The target is a phage tail protein from *Amedibacillus dolichus*, possibly a single domain of it. The binder is a 92-residue minibinder whose second and third helices face the target.

Target sequence: MGAVNASTWTEGVTFVNIPGGGNQKMNLSKGNKKTSTDIYASFVPTKMTALLGNSARLITKSQNLASDWVALSSGKVNYALERGCKKGTTYYSAVKSNTIEWGNNNDVTMDFSADKVL

The site is mostly loops. L51, L52, I100 and W102 offer nonpolar surface, E101 adds a negative charge, and S73, S74 and exposed backbone offer polar partners.

Starting binder sequence: SSDDDEEEARLLRLAYREARVVYRRLLRARRRGDPEGIERAINSLRALFAEIAERQERLRARGVPVDEGIDQAELKRFAARTRRVIREIHRQ

In silico complex, binder last:
């Protein structure tokens, strides 16, 4: 259906039992193929239970960073500056809680894209 | 480098002061029953707490004493108060 280069969302990506103290959790089961030449990843949180919020970033399949962290705001698209991403490559996502947030059991559900999507 | 450290500490203090201002706005928005104001304030607070955490991490990585930044006990108490208020709002 859409063009080979059309940007897409990977929806409903879940992270459960995210540790407190700024430790990250990765999801390597749902990826998103970069189809654009822009340098931004896009994130839309649909559920966040951490009281002080979470940040998200793009990662590679090898679990290396592929973007800066961006703090997630509800009700908007959140953009993270990418680091070395290439058109045609599939990327994944990670989240963390704030280092000041203590305790565990926070959850995130979000949609993400390796492209800048409005 | 000592000038850069002082500037980072200053920006950390500024972010903390800003978070306290936004916290008061959250309390006012809650009192007014203003759901859009509540959402904006929570989003702003979460972003400011992320900034505070990031700046503290940078200062610690450089070995800069935290005596110029934020009293850690005060920050912990403020974060706990903020978390309690957000939890109460989410129960509604």
């Amino acid at each position: 259906m859409g063009a080979v280069n059309a940007s897409t969302w990977t929806e409903g990506v879940t992270f459960v039992n995210i540790p407190g103290g700024g430790n990250q959790k990765m999801n390597l089961s749902k990826g998103n193929k970069k189809t654009s030449t822009d340098i931004y990843a896009s994130f839309v949180p649909t559920k966040m239970t951490a009281l002080l919020g979470n940040s998200a970033r793009l990662i590679t399949k090898s679990q290396n960073l592929a973007s800066d962290w961006v703090a997630l705001s509800s009700g908007k698209v959140n953009y993270a500056l990418e680091r070395g991403c290439k058109k045609g490559t599939t990327y994944y996502s990670a989240v963390k809680s704030n280092t000041i947030e203590w305790g565990n059991n926070n959850d995130v559900t979000m949609d993400f894209s390796a492209d800048k999507v409005l | 480098s000592s000038d850069d450290d002082e500037e980072e500490a200053r920006l950390l203090r500024l972010a903390y002061r800003e978070a306290r201002v936004v916290y008061r706005r959250l309390l006012r928005a809650r009192r007014r029953g203003d759901p859009e104001g509540i959402e904006r304030a929570i989003n702003s607070l979460r972003a400011l707490f992320a900034e505070i955490a990031e700046r503290q991490e940078r200062l610690r990585a450089r070995g800069v004493p935290v005596d110029e930044g934020i009293d850690q006990a005060e920050l912990k108490r403020f974060a706990a108060r903020t978390r309690r208020v957000i939890r109460e709002i989410h129960r509604q």

Structures and outcomes alike are computed: each variant is judged from a model of the complex and how favorable its interface looks, not from an experiment. The working design is the best so far, and a variant's replacements are kept only if the variant outranks it.

## Variant 1

Problem: On the binder's helix 2, R46->D and F49->L; on helix 3, K76->A and A80->K. What happens to the predicted binding?

Solution: The variant is predicted to be very harmful, so the working design stays as it is. There, R46 hydrogen-bonds to the backbone of the target's A50 and L51 and lies against L52 and G53, F49 covers L52, A80 sits against W102, and K76 only grazes W102. With all four replaced, the model finds no reliable placement. A likely contributor is D46, which is shorter than arginine and carries the opposite charge.

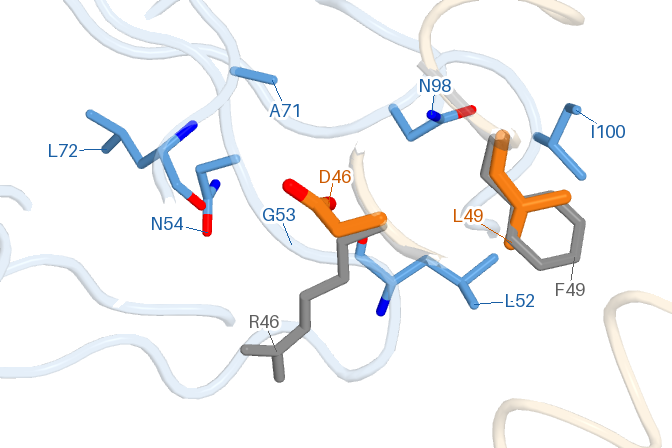
Old side chains in gray and new ones in orange show R46->D and F49->L on the working design's pose, near the target's L52, G53, N98 and I100 in blue. These views use one predicted model apiece and draw its polar contacts as dashes; a bond that most other predictions lack is treated as absent in the text.

## Variant 2

Problem: Two helix 3 replacements bring in aromatic rings: R83->W and I86->Y. Do they suit the site?

Solution: In silico, this variant underperforms the working design by a wide margin, and neither replacement is kept. R83 forms a salt bridge with the target's E101 and also contacts L51, L52 and W102; I86 rests on L51. The new pose is too uncertain to read. Tryptophan has no charge to offer E101, which probably hurts, though I86->Y may share the blame.

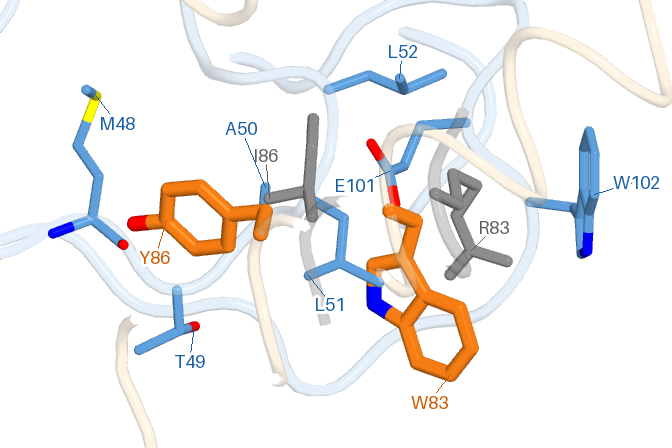
R83->W and I86->Y are drawn on the working design's pose, near the target's L51, L52, E101 and W102.

## Variant 3

Problem: A53->S is on helix 2; K76->R, R83->Y and R87->Q are on helix 3. Can the binder absorb all four?

Solution: A large predicted loss follows, and the working design is unchanged. A53 has only slight contact with the target's N98 and T99, and K76 with W102. R83 holds E101, while R87 lies along L51. The model gives no dependable interface for the variant. Tyrosine, like tryptophan, lacks the positive charge that pairs with E101, a plausible part of the problem.

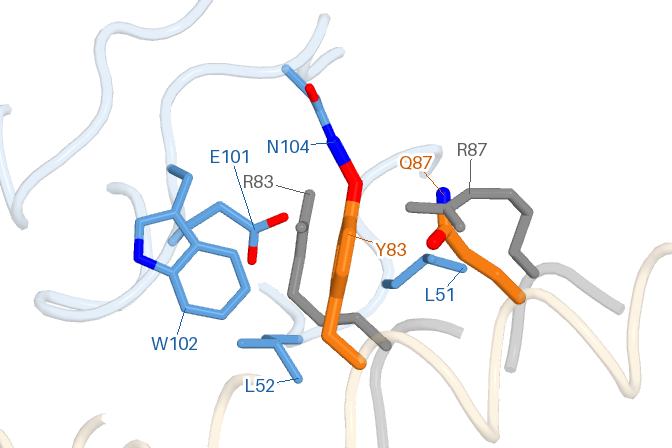
R83->Y and R87->Q are shown with the target's L51, L52, E101 and W102.

## Variant 4

Problem: Consider R46->I on helix 2 with K76->V, A79->D and R83->Y on helix 3. Better or worse?

Solution: Much worse, by prediction, and all four are dropped. R46 loses its means of hydrogen-bonding to the backbone of the target's A50 and L51, since isoleucine's side chain is nonpolar. A79 starts out against W102, and R83 is again the partner of E101. The complex is not modelled with confidence, so the separate effects cannot be untangled.

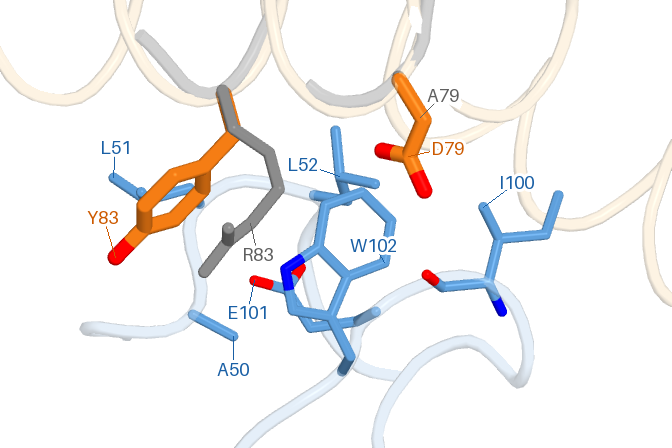
R83->Y and A79->D are drawn on the working design's pose, near the target's L51, L52, E101 and W102.

## Variant 5

Problem: These replacements are milder: N43->T and R46->K on helix 2, I86->V and R87->K on helix 3. Is similar chemistry enough?

Solution: Even this variant is predicted to be strongly harmful, and the working design stands. N43 touches the target's S73 and hydrogen-bonds to the backbone of S74; R46 does the same for A50 and L51; I86 and R87 both cover L51. No trustworthy pose emerges. Both lysines keep the positive charge, so charge alone does not appear to be enough, but the four changes cannot be separated.

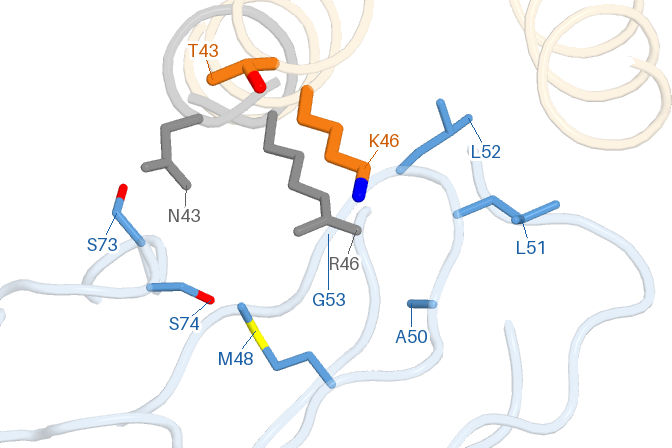
R46->K and N43->T appear beside the target's A50, L51, L52, S73 and S74.

## Variant 6

Problem: I52->M is on helix 2; K76->M and A80->D are on helix 3, near the target's W102. How does the trio fare?

Solution: It outperforms the working design in silico by a large margin, so all three replacements are carried forward. M76 now rests on W102, which K76 only grazed. D80 gives up alanine's contact there, and residue 52 has no lasting contact. A79 and R83 also leave W102, while R46's backbone gains a hydrogen bond to N98 and A50 settles against N98. Methionine's uncharged, flexible side chain plausibly suits the tryptophan, but the gain belongs to the trio.

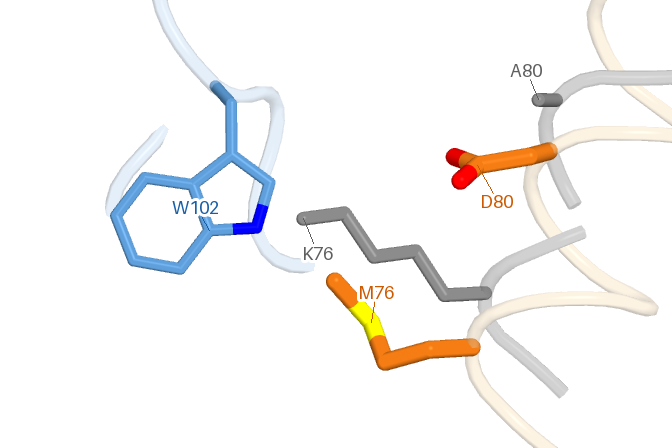
K76->M and A80->D are shown around the target's W102.

## Variant 7

Problem: Three helix 2 residues change: N43->L, A50->L and E54->R. Does added bulk help here?

Solution: No: the prediction is a large loss, and none is adopted. The binder takes up a different pose. L43 loses N43's contacts with the target's S73 and S74, L50 trades N98 for a faint touch on L52, and R54 gives up E54's light contact with W69 and K96. Leucine cannot replace asparagine's polar side chain, which may be one reason among several.

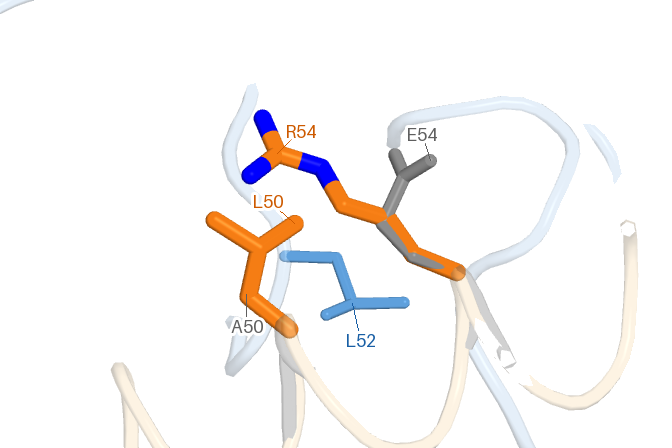
A50->L and E54->R are shown in the new pose, with the old binder laid over it, near the target's L52.

## Variant 8

Problem: On helix 3, I86->V trims a side chain and R87->W brings in a large aromatic one. What does the pair do?

Solution: The pair is predicted to be very harmful, leaving the working design as it was. I86 and R87 both pack against the target's L51, and with both altered the model cannot place the binder confidently. Valine is smaller than isoleucine, so it may cover L51 less well; the variant does not show which change matters more.

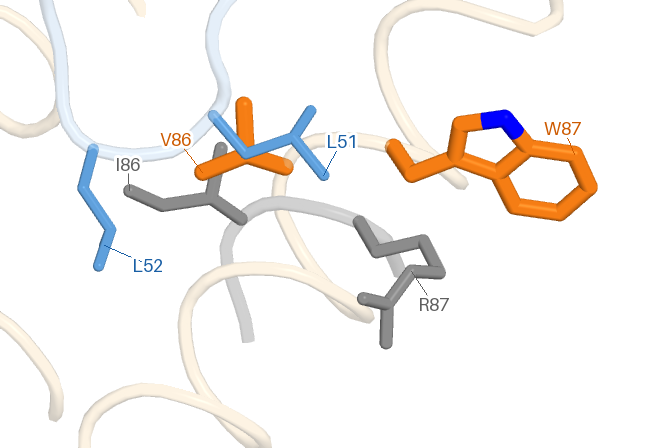
I86->V and R87->W are shown near the target's L51 and L52.

## Variant 9

Problem: S2->D lies on helix 1, R46->L on helix 2 and R83->N on helix 3. Which way does the prediction go?

Solution: It goes sharply down, and nothing is retained. S2 has no lasting contact with the target. R46 and R83 are both busy: R46 bonds to the backbone of A50 and L51, while R83 bonds to T99 and the backbone of I100 and keeps its salt bridge with E101. The variant's own interface is unresolved. Leucine and asparagine are both uncharged, so two positive side chains vanish at once, a likely handicap.

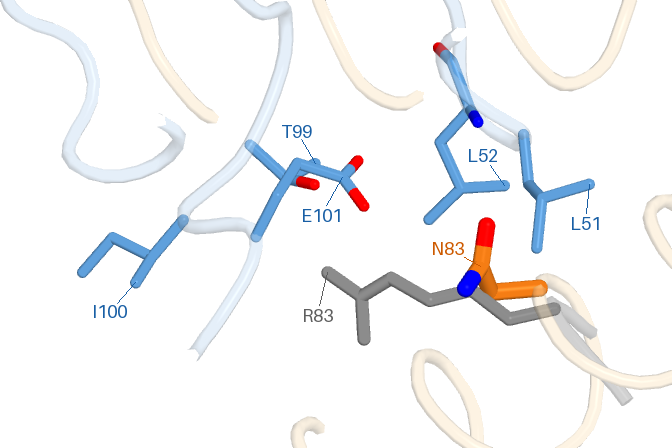
R83->N is drawn on the working design's pose, near the target's L51, L52, T99, I100 and E101.

## Variant 10

Problem: F49->M on helix 2 is paired with R83->Y on helix 3. Can this smaller set succeed?

Solution: The variant underperforms heavily in silico, and the working design is kept. F49 covers the target's L52 and T99, and R83 anchors to E101; the model loses a dependable view of both. Tyrosine's missing positive charge again offers a reasonable partial explanation, while the share due to F49->M stays unknown.

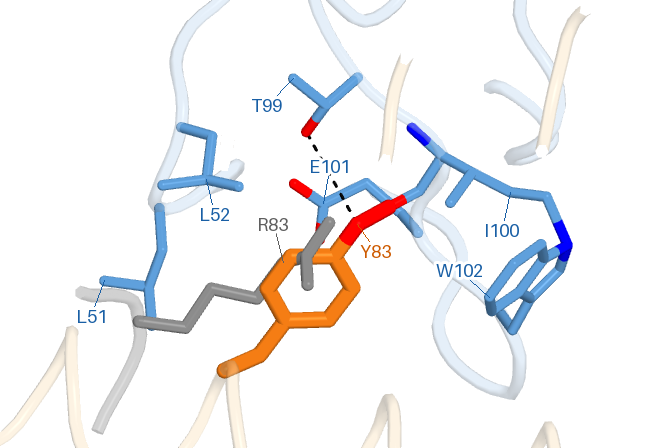
R83->Y is shown with the target's L51, L52, T99, I100 and E101.

## Variant 11

Problem: E39->H and R46->M are on helix 2, and A79->V is on helix 3. Are these tolerated?

Solution: Together they bring a large predicted loss, so none goes forward. E39 and A79 make only marginal contact, with the target's S74 and L52 respectively. R46 does far more, holding the A50–L51 backbone and lying on L52 and G53. No confident arrangement remains. Methionine can cover nonpolar surface but cannot match arginine's charged hydrogen bonding, which probably counts against it.

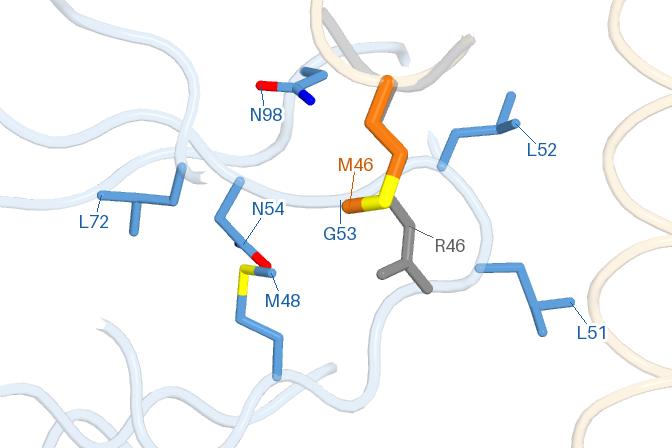
R46->M is drawn on the working design's pose, near the target's L51, L52, G53 and N98.

## Variant 12

Problem: Two helix 3 replacements are T82->S, a small trim, and H90->F, near the target's L51. Is the pair worth having?

Solution: It is predicted to be helpful, a plain gain, and both replacements join the working design. S82 makes less contact with L52 than T82 did, while F90 packs on L51, where H90 made only passing contact. A nonpolar ring next to leucine is a sensible match, though the pair was not split to prove it.

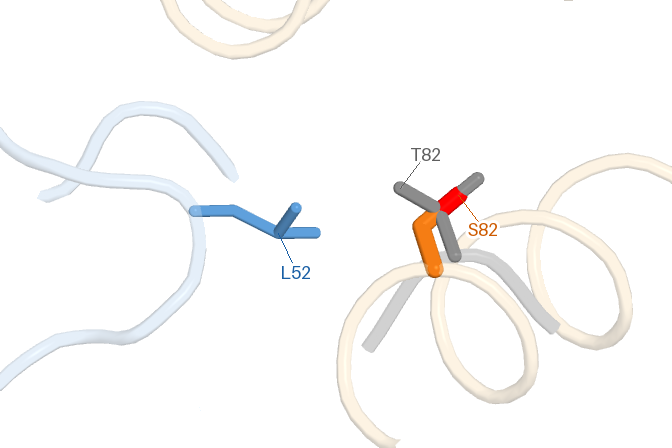
T82->S is shown beside the target's L52.

## Variant 13

Problem: M52->I, M76->K and D80->A restore three starting residues, and E51->K is new. Does the binder still hold its place?

Solution: The prediction is a large loss, and the working design keeps M52, M76 and D80. The pose shifts. K76 loses W102, R46's backbone loses its bond to N98, A50 leaves N98, and R83 no longer bonds to the backbone of I100. Lysine's charged end may suit the tryptophan less well than methionine does. The result supports the earlier trio as a set, with E51->K a loose end.

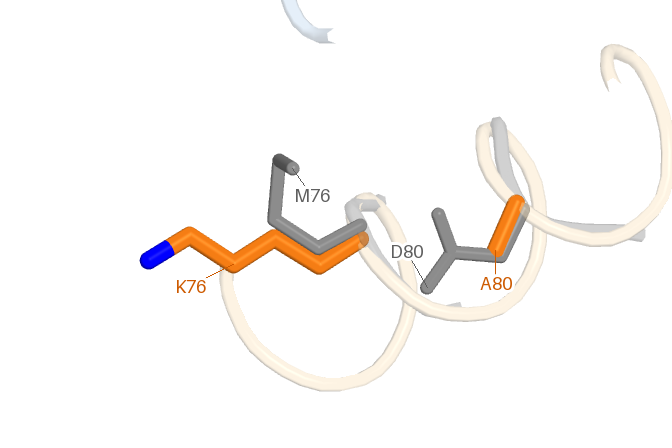
M76->K and D80->A are shown in the new pose, with the old binder laid over it and no target residue close enough to be drawn.

## Variant 14

Problem: A50->P puts proline within helix 2, and R87->M removes a charge from helix 3. What follows?

Solution: A steep predicted loss, with neither replacement kept. A50 sits against the target's N98 and R87 against L51, but the variant yields no reliable pose. Proline tends to disrupt helices when it falls inside one, so it is a natural suspect, though R87->M cannot be cleared.

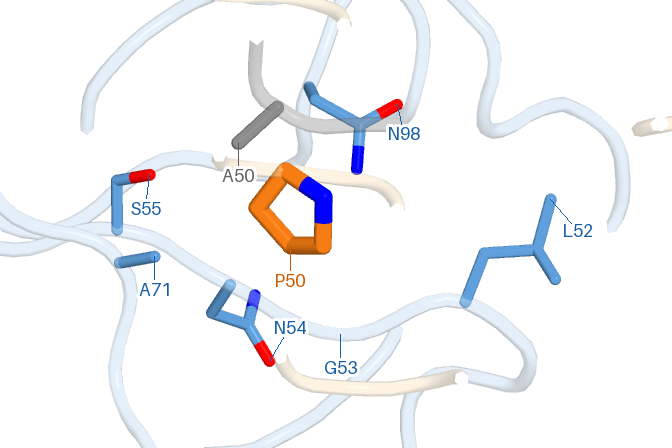
A50->P is shown near the target's L52, G53, A71 and N98.

## Variant 15

Problem: F49->W and A53->L enlarge helix 2, while R83->H and F90->Y alter helix 3. Does more contact mean a better binder?

Solution: Not here: the variant is predicted to be far worse, and the working design is unchanged. L53 gains the target's L52, I100 and W102, and Y90 reaches K47, M48 and T49. Yet the pose shifts, H83 loses the salt bridge with E101, and R46's backbone loses N98. Histidine is shorter than arginine and often uncharged, so it is probably a poor stand-in.

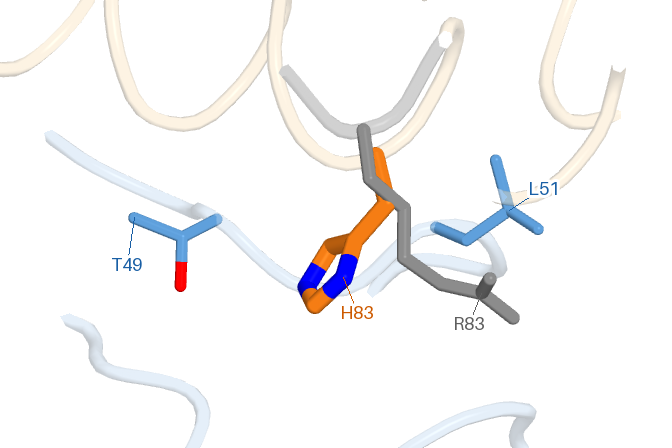
R83->H is shown in the new pose, with the old binder laid over it, near the target's T49 and L51.

## Variant 16

Problem: Four helix 2 replacements fall mostly away from the target: G37->P, E39->Q, L48->K and E51->K. Can they matter?

Solution: They are predicted to be helpful, a plain gain, and all four are carried forward. Residues 37, 48 and 51 have no lasting contact before or after. Q39 still brushes the target's S74 but leaves G75, and F49 regains contact with T99. These small changes do not clearly explain the gain.

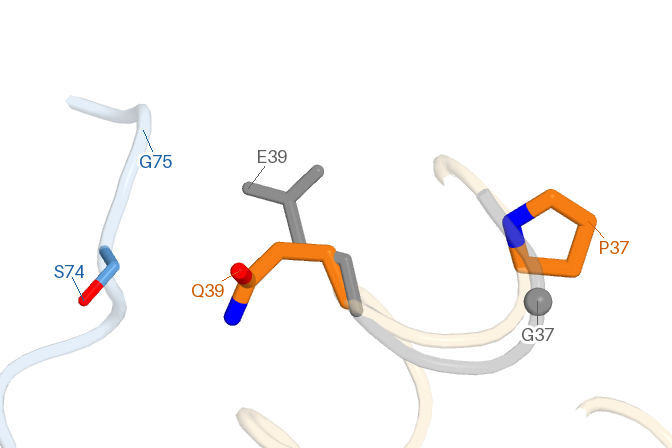
E39->Q and G37->P are shown near the target's S74 and G75.

## The design to take forward

The best design overall is this last one. It combines G37->P, E39->Q, L48->K, E51->K, I52->M, K76->M, A80->D, T82->S and H90->F, and is predicted to outperform the starting binder by a large margin.

Final binder sequence: SSDDDEEEARLLRLAYREARVVYRRLLRARRRGDPEPIQRAINSLRAKFAKMAERQERLRARGVPVDEGIDQAELMRFADRSRRVIREIFRQ

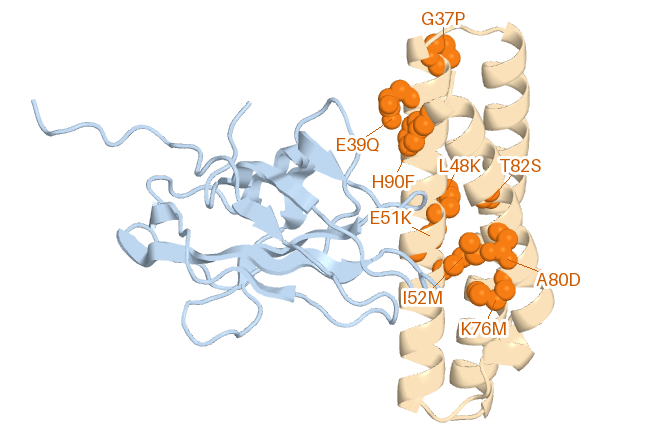
The whole final complex has the target in pale blue and the binder in pale orange, with side chains that differ from the start as orange spheres.

## What this target wants from a binder

The predictions favor arginine at binder positions 46 and 83. R46 holds the backbone of the target's A50 and L51; R83 pairs with E101. Every variant that replaces either one fares far worse, including the one with lysine at 46, although each carries other changes too.

Around the target's L51 and L52, the predictions favor keeping F49, I86 and R87 and having phenylalanine at 90. Alternatives at 49, 86 and 87 all sit in losing variants, but none was tested alone. Near W102, methionine at 76 looks best, within a set that includes M52 and D80; alanine, arginine, valine and lysine at 76 all appear in losing variants.

At the edge, a polar N43 suits S73 and S74, and a small A50 suits N98. Threonine or leucine at 43, and leucine or proline at 50, come with large predicted losses, again in company.

What to avoid, then, is giving up the arginine contacts for extra bulk or nonpolar surface: variant 15 gains new contacts and still loses. Positions with little or no target contact can still matter, as variant 16 suggests, but the contacts do not say why.